The target is a GP-PDE domain-containing protein from Planococcus.

Target sequence: MSEVKVYAHRGASGYALENTWEAFIKACELGVGIELDVQITKDGVVVVYHDENLKRLTGINADIDTLDYEDIKDLRVGKRWMRRIQHHQIPLAYEVFQWAKKKEIPLNVELKGSFAKNPKGPQILAAMLEGMNDVHISSFDPQLLKEMKNLMPSTEMAWIIKKNKQLAYSKGMDWVDSIHLHKRLLSKALWHELFNLDKQVRIYGILGSESLTQRLEPLMVGIITDYPDRVKRKMAPPFAG

Starting binder sequence: LDELEERAKYMTKEEIMAQAAKHFAEQGMTPEEVKEQVEEFSEASREEVLDQFKELLRYLKKKEEEERKKQ

Here is the predicted structure of the unmutated complex.
């Protein structure tokens, strides 16, 4: 394992609002990959947004998968006061993907639960990602990853686990190529289990102060962080930074 | 704005809201929008209001710096 890639979590979200063009442009300026979240509307439009419900960033108490794109296209996103000031909107995923392709930005595309509820969603997303290099797909839902693997057999599928005991189930999932997990799950026992399963891993929740940034494990292929510049500086050799 | 951010630690909820309302207007909100936003937070805690004010000030500092770079 020669290189660990740094991905800006929801874009460079330590410096700009998550899952917005500002956050993605900042990540590009910092020379890192991008992790982003995709949802799908009732009428099949793929957008970049983390929550299934719009309330946290728009104030609207409705789930995205119950709405048509027309209902959300002009919504302002932001923290409560800032949404009326900064004029961010929910990005269209296709536009972000085409921009990332042109810029040759590594992408981690996380599928949220709305894709499990829309039977056309996986096919729509697969078509949007066609011809892209350096893209991998992640989800908490391993069956959704199985559908995506059938549509995109050469694309890496990453299962996001919340608890250490989930890891054992990955042995029966040959469509799961890698594991994503939060730093808080890490232990000597977990690394041993990952090694025995021969699964590559990406770690999220990294701020740049963790010893992990200076003592990279052989199975690590990525770090997902709100502060990609901090993480890059802490990952050793001088010519990397 | 750095002075204002430091002073905000010692301001009452009402003082923070009054100061924030001036900035809302400067950022293009109509008087009706400003009133609505202020009223929306009438039942919020001081800590919640302070947190929102800090985000506003960080935005204003960034915008001010970008304007200086253009000149």
């Amino acid at each position: 394992m020669s290189e660990v890639k740094v991905y800006a979590h929801r874009g460079a979200s330590g410096y700009a609002l998550e899952n917005t063009w500002e956050a993605f442009i900042k990540a590009c300026e910092l020379g890192v990959g991008i992790e982003l979240d995709v949802q799908i509307t009732k009428d099949g439009v793929v957008v970049v947004y983390h929550d299934e419900n719009l309330k946290r960033l728009t104030g609207i108490n409705a789930d995205i998968d119950t709405l048509d794109y027309e209902d959300i296209k002009d919504l302002r996103v932001g923290k409560r006061w800032m949404r009326r000031i900064q004029h961010h909107q929910i990005p269209l995923a296709y536009e972000v993907f085409q921009w990332a392709k042109k810029k040759e930005i590594p992408l981690n595309v996380e599928l949220k639960g709305s894709f499990a509820k829309n039977p056309k969603g996986p096919q729509i997303l697969a078509a949007m990602l066609e011809g892209m290099n350096d893209v991998h797909i992640s989800s908490f839902d391993p069956q959704l990853l199985k559908e995506m693997k059938n549509l995109m057999p050469s694309t890496e599928m990453a299962w996001i686990i919340k608890k250490n005991k989930q890891l054992a189930y990955s042995k029966g999932m040959d469509w799961v190529d890698s594991i994503h997990l939060h730093k808080r799950l890490l232990s000597k026992a977990l690394w041993h289990e990952l090694f025995n399963l021969d699964k590559q891993v990406r770690i999220y929740g990294i701020l740049g102060s963790e010893s992990l940034t200076q003592r990279l494990e052989p199975l690590m292929v990525g770090i997902i962080t709100d502060y990609p510049d901090r993480v890059k500086r802490k990952m050793a050799p001088p010519f990397a930074g | 704005l750095d002075e204002l951010e430091e002073r905000a630690k010692y301001m009452t909820k009402e003082e923070i809201m009054a100061q924030a309302a001036k900035h809302f207007a400067e950022q293009g909100m109509t008087p009706e929008e400003v009133k609505e936003q202020v009223e929306e937070f009438s039942e919020a805690s001081r800590e919640e209001v302070l947190d929102q004010f800090k985000e506003l000030l960080r935005y204003l500092k960034k915008k001010e710096e970008e304007e200086r770079k253009k000149q």

All structures and outcomes described here come from computation, and no affinity was measured.

## Step 1: Met29 and Glu40

The first mutations were Met29 to Val and Glu40 to Tyr. In the starting binder, which served as the first reference, loop residue Met29 rested against target Arg84, while Glu40 on helix 3 only grazed target Arg80 and Arg84. The pair was predicted to diminish binding and was dropped. The variant could not be placed reliably on the target. A shorter side chain at 29 or the loss of an acid near the arginines may have been responsible.

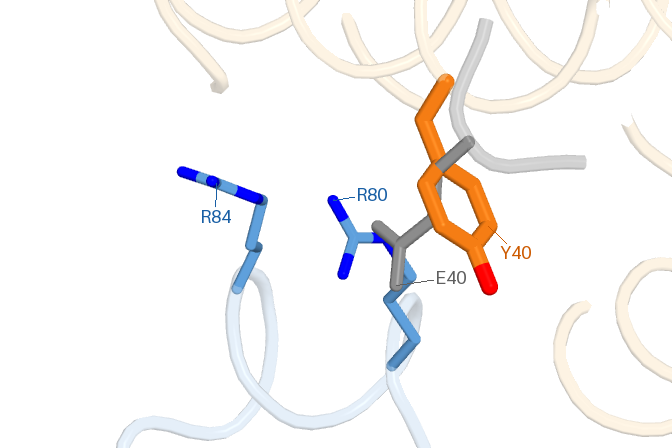
Glu40 to Tyr beside target Arg80 and Arg84, with the old side chain gray, the new one orange and target residues blue. Dashes in these pictures mark polar contacts in a single prediction; only those that persist from model to model count as bonds in the text.

## Step 2: Glu48 and Gln52

Glu48 to Lys and Gln52 to Leu both altered helix 4. Glu48 had no lasting partner, whereas Gln52 lay against target Trp81 and hydrogen-bonded to its backbone. Predicted binding diminished, so the reference stood. No dependable complex emerged. Leucine's side chain cannot form that hydrogen bond, though the charge reversal at 48 may also have mattered.

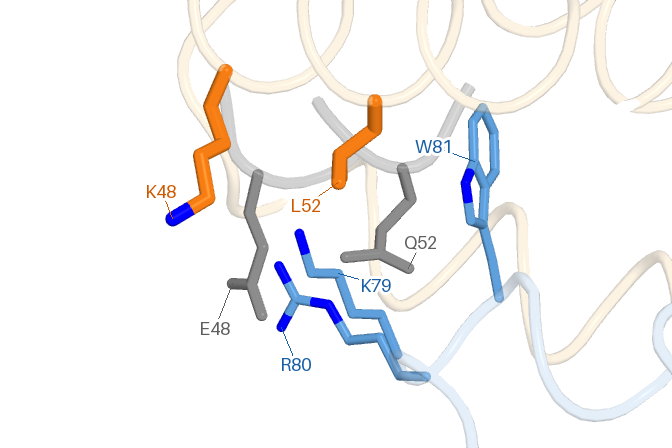
Gln52 to Leu and Glu48 to Lys, with target Lys79, Arg80 and Trp81.

## Step 3: Glu55

Glu55 to Met replaced a helix 4 acid that leaned on target Lys79. This mutation was predicted to boost binding greatly, and the variant became the reference.

The binder shifted, and Met55 nestled among target Tyr15, Ala16, Trp81 and Met82. A flexible, nonpolar side chain probably suited this hydrophobic patch better than a carboxylate, which is costly to bury. Binder Glu33 traded a backbone hydrogen bond to target Arg84 for packing and a salt bridge, and binder Glu40 paired with target Arg80. Binder Met17 and Ala20 lost touch with target Trp81.

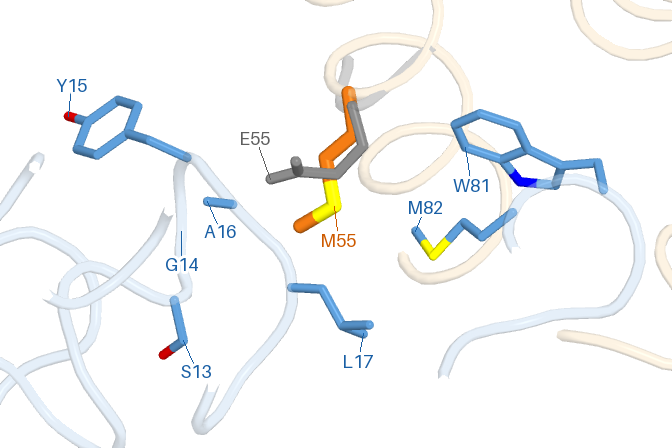
Glu55 to Met, with the old binder overlaid on the new pose, near target Ser13 through Leu17, Trp81 and Met82.

## Step 4: Met29 and Leu56

Next came Met29 to Tyr and Leu56 to Ser. Met29 now touched target Arg84 and Ile85, and Leu56 on helix 4 sat against target Trp81. Together the mutations were predicted to diminish binding sharply, and neither was kept. The binder's placement became uncertain. Small, polar serine likely covered the tryptophan poorly, but the bulky tyrosine could share the blame.

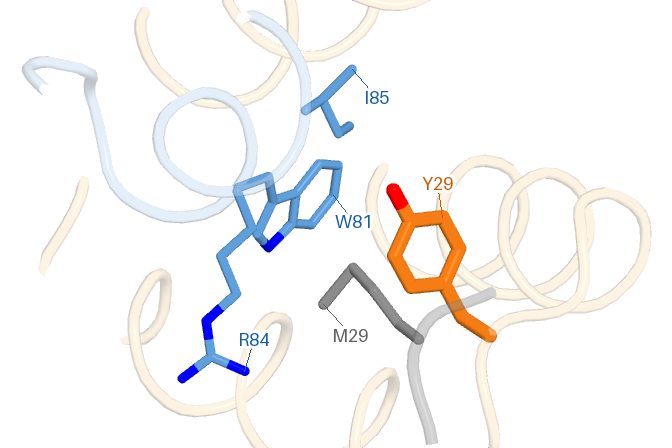
Met29 to Tyr, with target Trp81, Arg84 and Ile85.

## Step 5: Gln27

Gln27 to Asp changed a helix 2 residue lying against target Ile85. Predicted binding diminished greatly, and glutamine stayed. Asp27 hardly reached the isoleucine, and the salt bridge from binder Glu40 to target Arg80 disappeared. A shorter, charged side chain was probably a poor neighbor for this nonpolar surface.

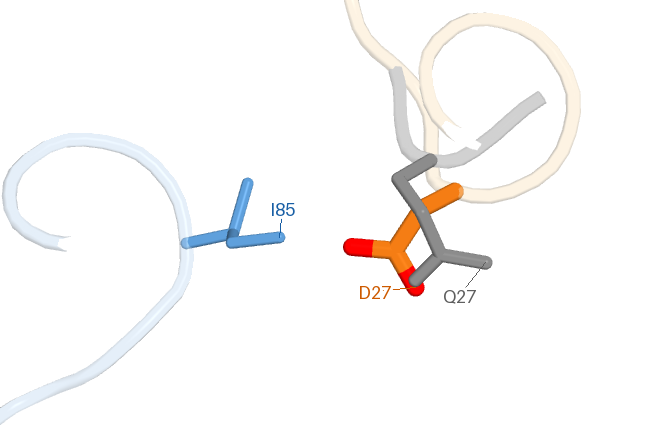
Gln27 to Asp beside target Ile85.

## Step 6: His23 and Glu43

His23 to Phe on helix 2 came with Glu43 to Gln on helix 3. Neither original residue touched the target consistently. The combination was predicted to boost binding, and both mutations entered the reference. The new residues made no lasting contact either, so the contacts did not explain the gain.

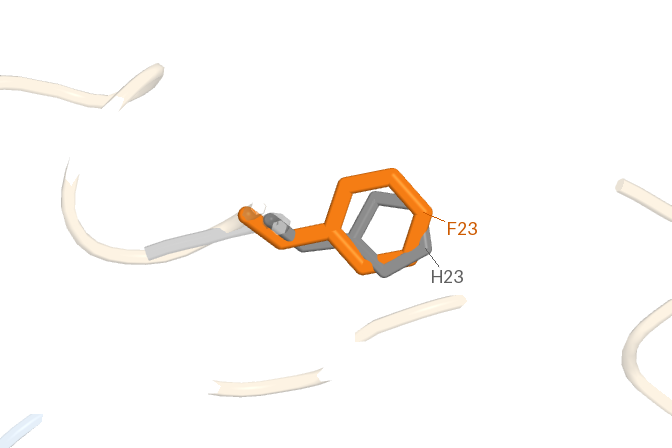
His23 to Phe, with no target residue near enough to draw.

## Step 7: Glu33 and Gln37

Helix 3 received Glu33 to Trp and Gln37 to Trp. Glu33 had formed a salt bridge with target Arg84, while Gln37 had touched target Arg80 and Trp81 and hydrogen-bonded to the latter's backbone. Modelled binding diminished steeply, and the pair was discarded. No trustworthy arrangement was found. The large rings may have crowded the site while removing its polar interactions.

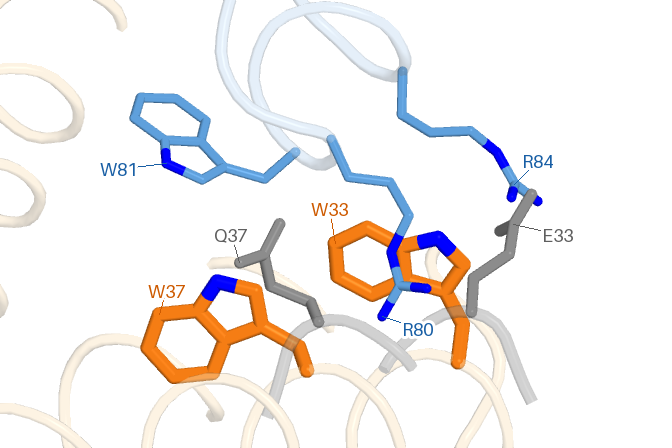
Glu33 to Trp and Gln37 to Trp, with target Arg80, Trp81 and Arg84.

## Step 8: Gln37

Gln37 to Asp altered the same neighbor of target Arg80 and Trp81, this time alone. It was predicted to diminish binding severely, leaving the reference unchanged. The variant had no reliable placement. An acid might seem suited to nearby arginines, but in this sequence the shorter side chain perhaps could not replace glutamine's contacts.

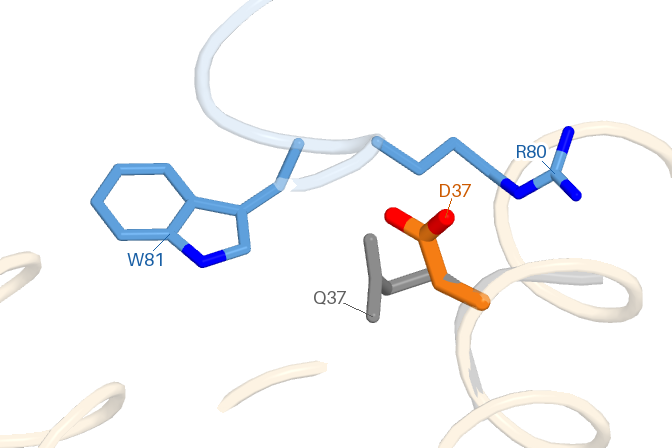
Gln37 to Asp, with the variant overlaid on the earlier pose, beside target Arg80 and Trp81.

## Step 9: Ala44

Ala44 to Met lengthened a loop residue that had no regular contact with the target. Predicted binding was essentially unchanged, and alanine was retained. Met44 reached target Lys79, binder Glu40 formed a salt bridge with that lysine, and binder Gln37 hydrogen-bonded to the backbone of target Arg80. These additions brought no evident benefit.

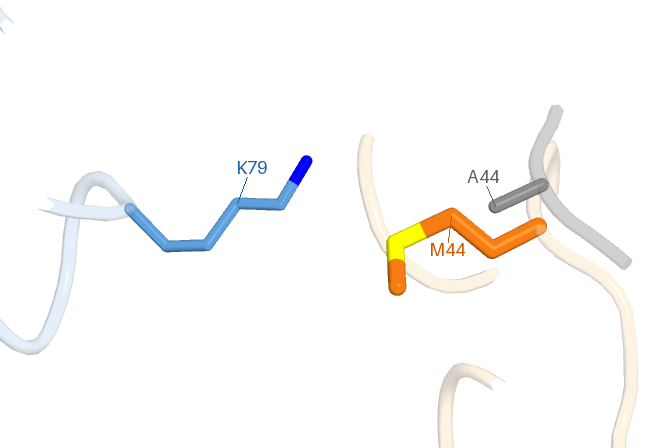
Ala44 to Met beside target Lys79.

## Step 10: Gln27 and Glu33

Gln27 to Glu and Glu33 to Lys changed the binder's partners for target Ile85 and Arg84, respectively. Binding was predicted to diminish greatly, so both were set aside. The complex was too uncertain to inspect. Lysine probably turned attraction to the arginine into repulsion, and a charge beside the isoleucine may have added to the cost.

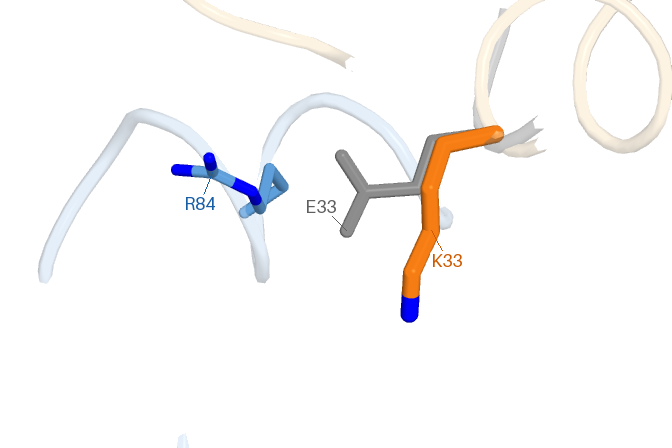
Glu33 to Lys, with the variant overlaid on the earlier pose, beside target Arg84.

## Step 11: Gln37 and Asp51

Gln37 to Asp returned, accompanied by Asp51 to Tyr on helix 4. Gln37 still contacted target Arg80 and Trp81, while Asp51 merely brushed target Tyr227. This pair was predicted to boost binding and was carried forward.

Tyr51 lay against target Gly14 and hydrogen-bonded to the backbones of target Ser13 and Ala16. Asp37 preserved glutamine's contacts and added packing and a salt bridge with target Arg84, which also paired with binder Glu36. Binder Glu40 exchanged its salt bridge with target Arg80 for a hydrogen bond to that residue's backbone. Since Asp37 alone had fared badly in the same reference, Tyr51 made the difference, perhaps by anchoring an arrangement in which aspartate was useful.

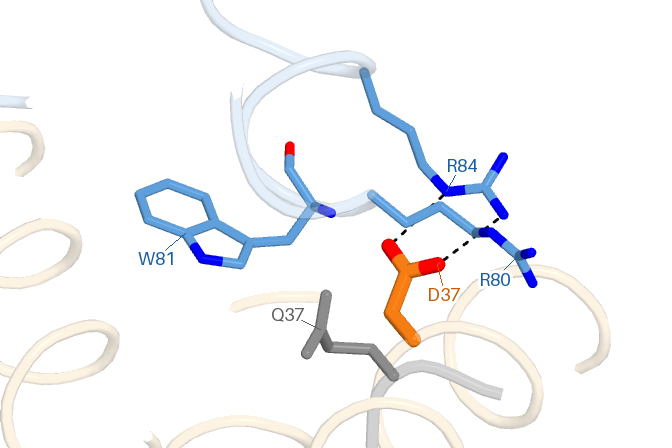
Gln37 to Asp, with target Arg80, Trp81 and Arg84.

## Step 12: Glu36 and Arg58

Glu36 to Leu on helix 3 was combined with Arg58 to Leu on helix 4. Glu36 had paired with target Arg84, while Arg58 had touched target Tyr15 and hydrogen-bonded to the backbone of target Gly14. Predicted binding stayed about level, and neither mutation was adopted. Leu36 met target Arg80 and Leu58 remained against target Tyr15, so nonpolar packing may have offset the lost polar interactions.

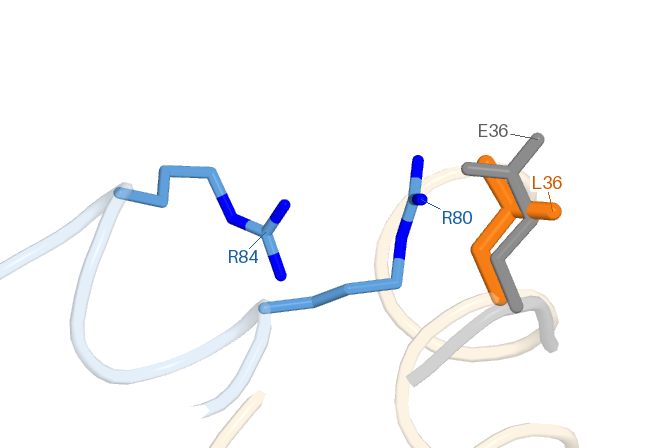
Glu36 to Leu, with target Arg80 and Arg84.

## Step 13: Asp37

Asp37 to Gly removed a side chain that contacted target Arg80, Trp81 and Arg84. The prediction was for greatly diminished binding, and aspartate remained. No credible bound arrangement resulted. Glycine could supply neither the side-chain packing nor the salt bridge, and its flexibility may have loosened helix 3.

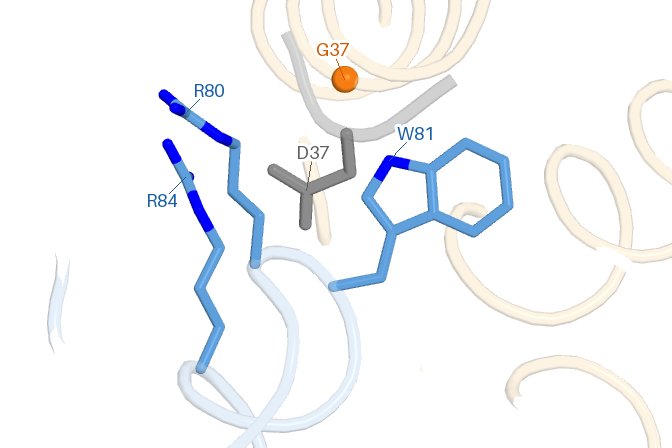
Asp37 to Gly, with target Arg80, Trp81 and Arg84.

## Step 14: Glu40

Glu40 to Lys reversed the charge of a residue that touched target Lys79 and hydrogen-bonded to the backbone of target Arg80. It was predicted to diminish binding strongly and was not kept. Lys40 sat close to the positively charged Arg80, making repulsion a likely cause. Binder Met29 also lost contact with target Trp81, as did binder Glu48 with target Lys79.

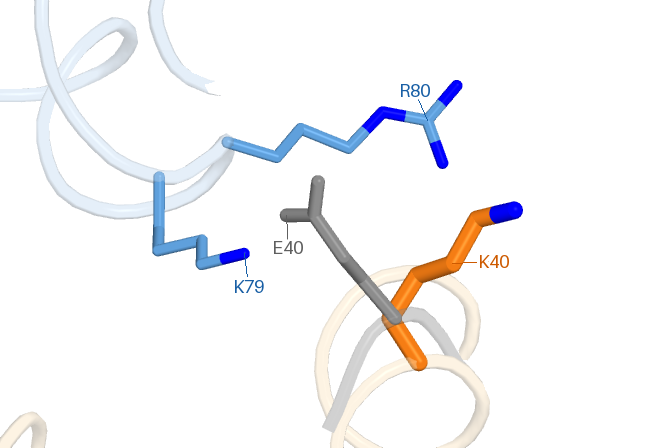
Glu40 to Lys, with target Lys79 and Arg80.

## Step 15: Ala44

Ala44 to Met was tried again, now in a reference containing Asp37 and Tyr51. The alanine still lacked a steady partner. Here the mutation was predicted to boost binding, and it was kept. Met44 again rested on target Lys79, while binder Glu48 left that lysine and binder Asp37 lost its hydrogen bond to target Trp81. Methionine can cover lysine's hydrocarbon stem, but the same contact brought no gain in step 9, so its value apparently depended on the surrounding interface.

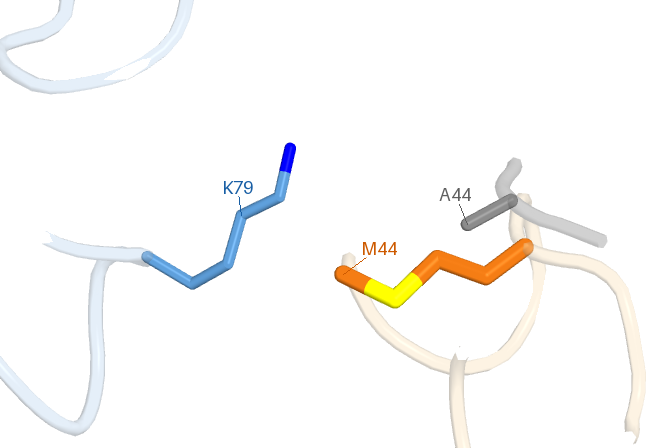
Ala44 to Met next to target Lys79.

## The resulting design

Step 15 produced the best design, combining His23 to Phe, Gln37 to Asp, Glu43 to Gln, Ala44 to Met, Asp51 to Tyr and Glu55 to Met. Together these were predicted to boost binding greatly over the start, with a confidently modelled interface.

Final binder sequence: LDELEERAKYMTKEEIMAQAAKFFAEQGMTPEEVKEDVEEFSQMSREEVLYQFKMLLRYLKKKEEEERKKQ

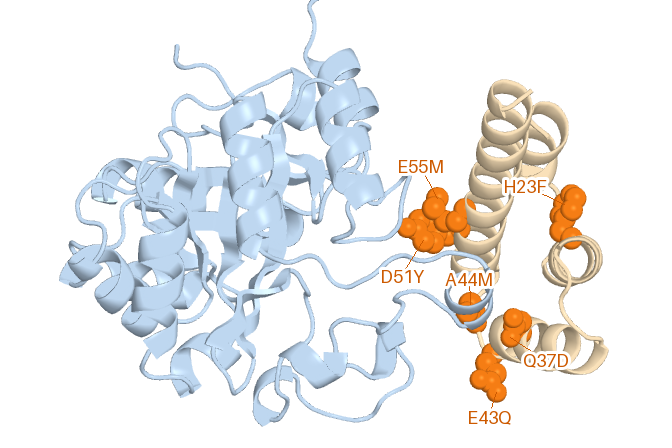
The whole final complex, with the target pale blue, the binder pale orange and side chains that differ from the start as orange spheres.

## What the predictions favored

The predictions favored a largely nonpolar surround for target Trp81, supplied by binder Phe24, Met29, Phe41, Met55 and Leu56, with a hydrogen bond from Gln52. Methionine at 55 gave the clearest single gain, linking that tryptophan to target Tyr15 and Ala16. Binder Tyr51 and Arg58 hydrogen-bonded to the backbone of the loop bearing those two residues, while binder Tyr59 covered target Ile85 and Gln86.

Facing target Lys79, Arg80 and Arg84, the preferred surface was acidic, at binder positions 33, 36, 37 and 40, although 36 tolerated leucine alongside Leu58. Context mattered: Asp37 was favored only with Tyr51, and Met44 only once both were present.

The clearest things to avoid in the binder were lysine at 40, glycine at 37 and aspartate at 27. Paired mutations also argued, less directly, against lysine at 33, tryptophans at 33 and 37, and giving up Met29, Gln52 or Leu56.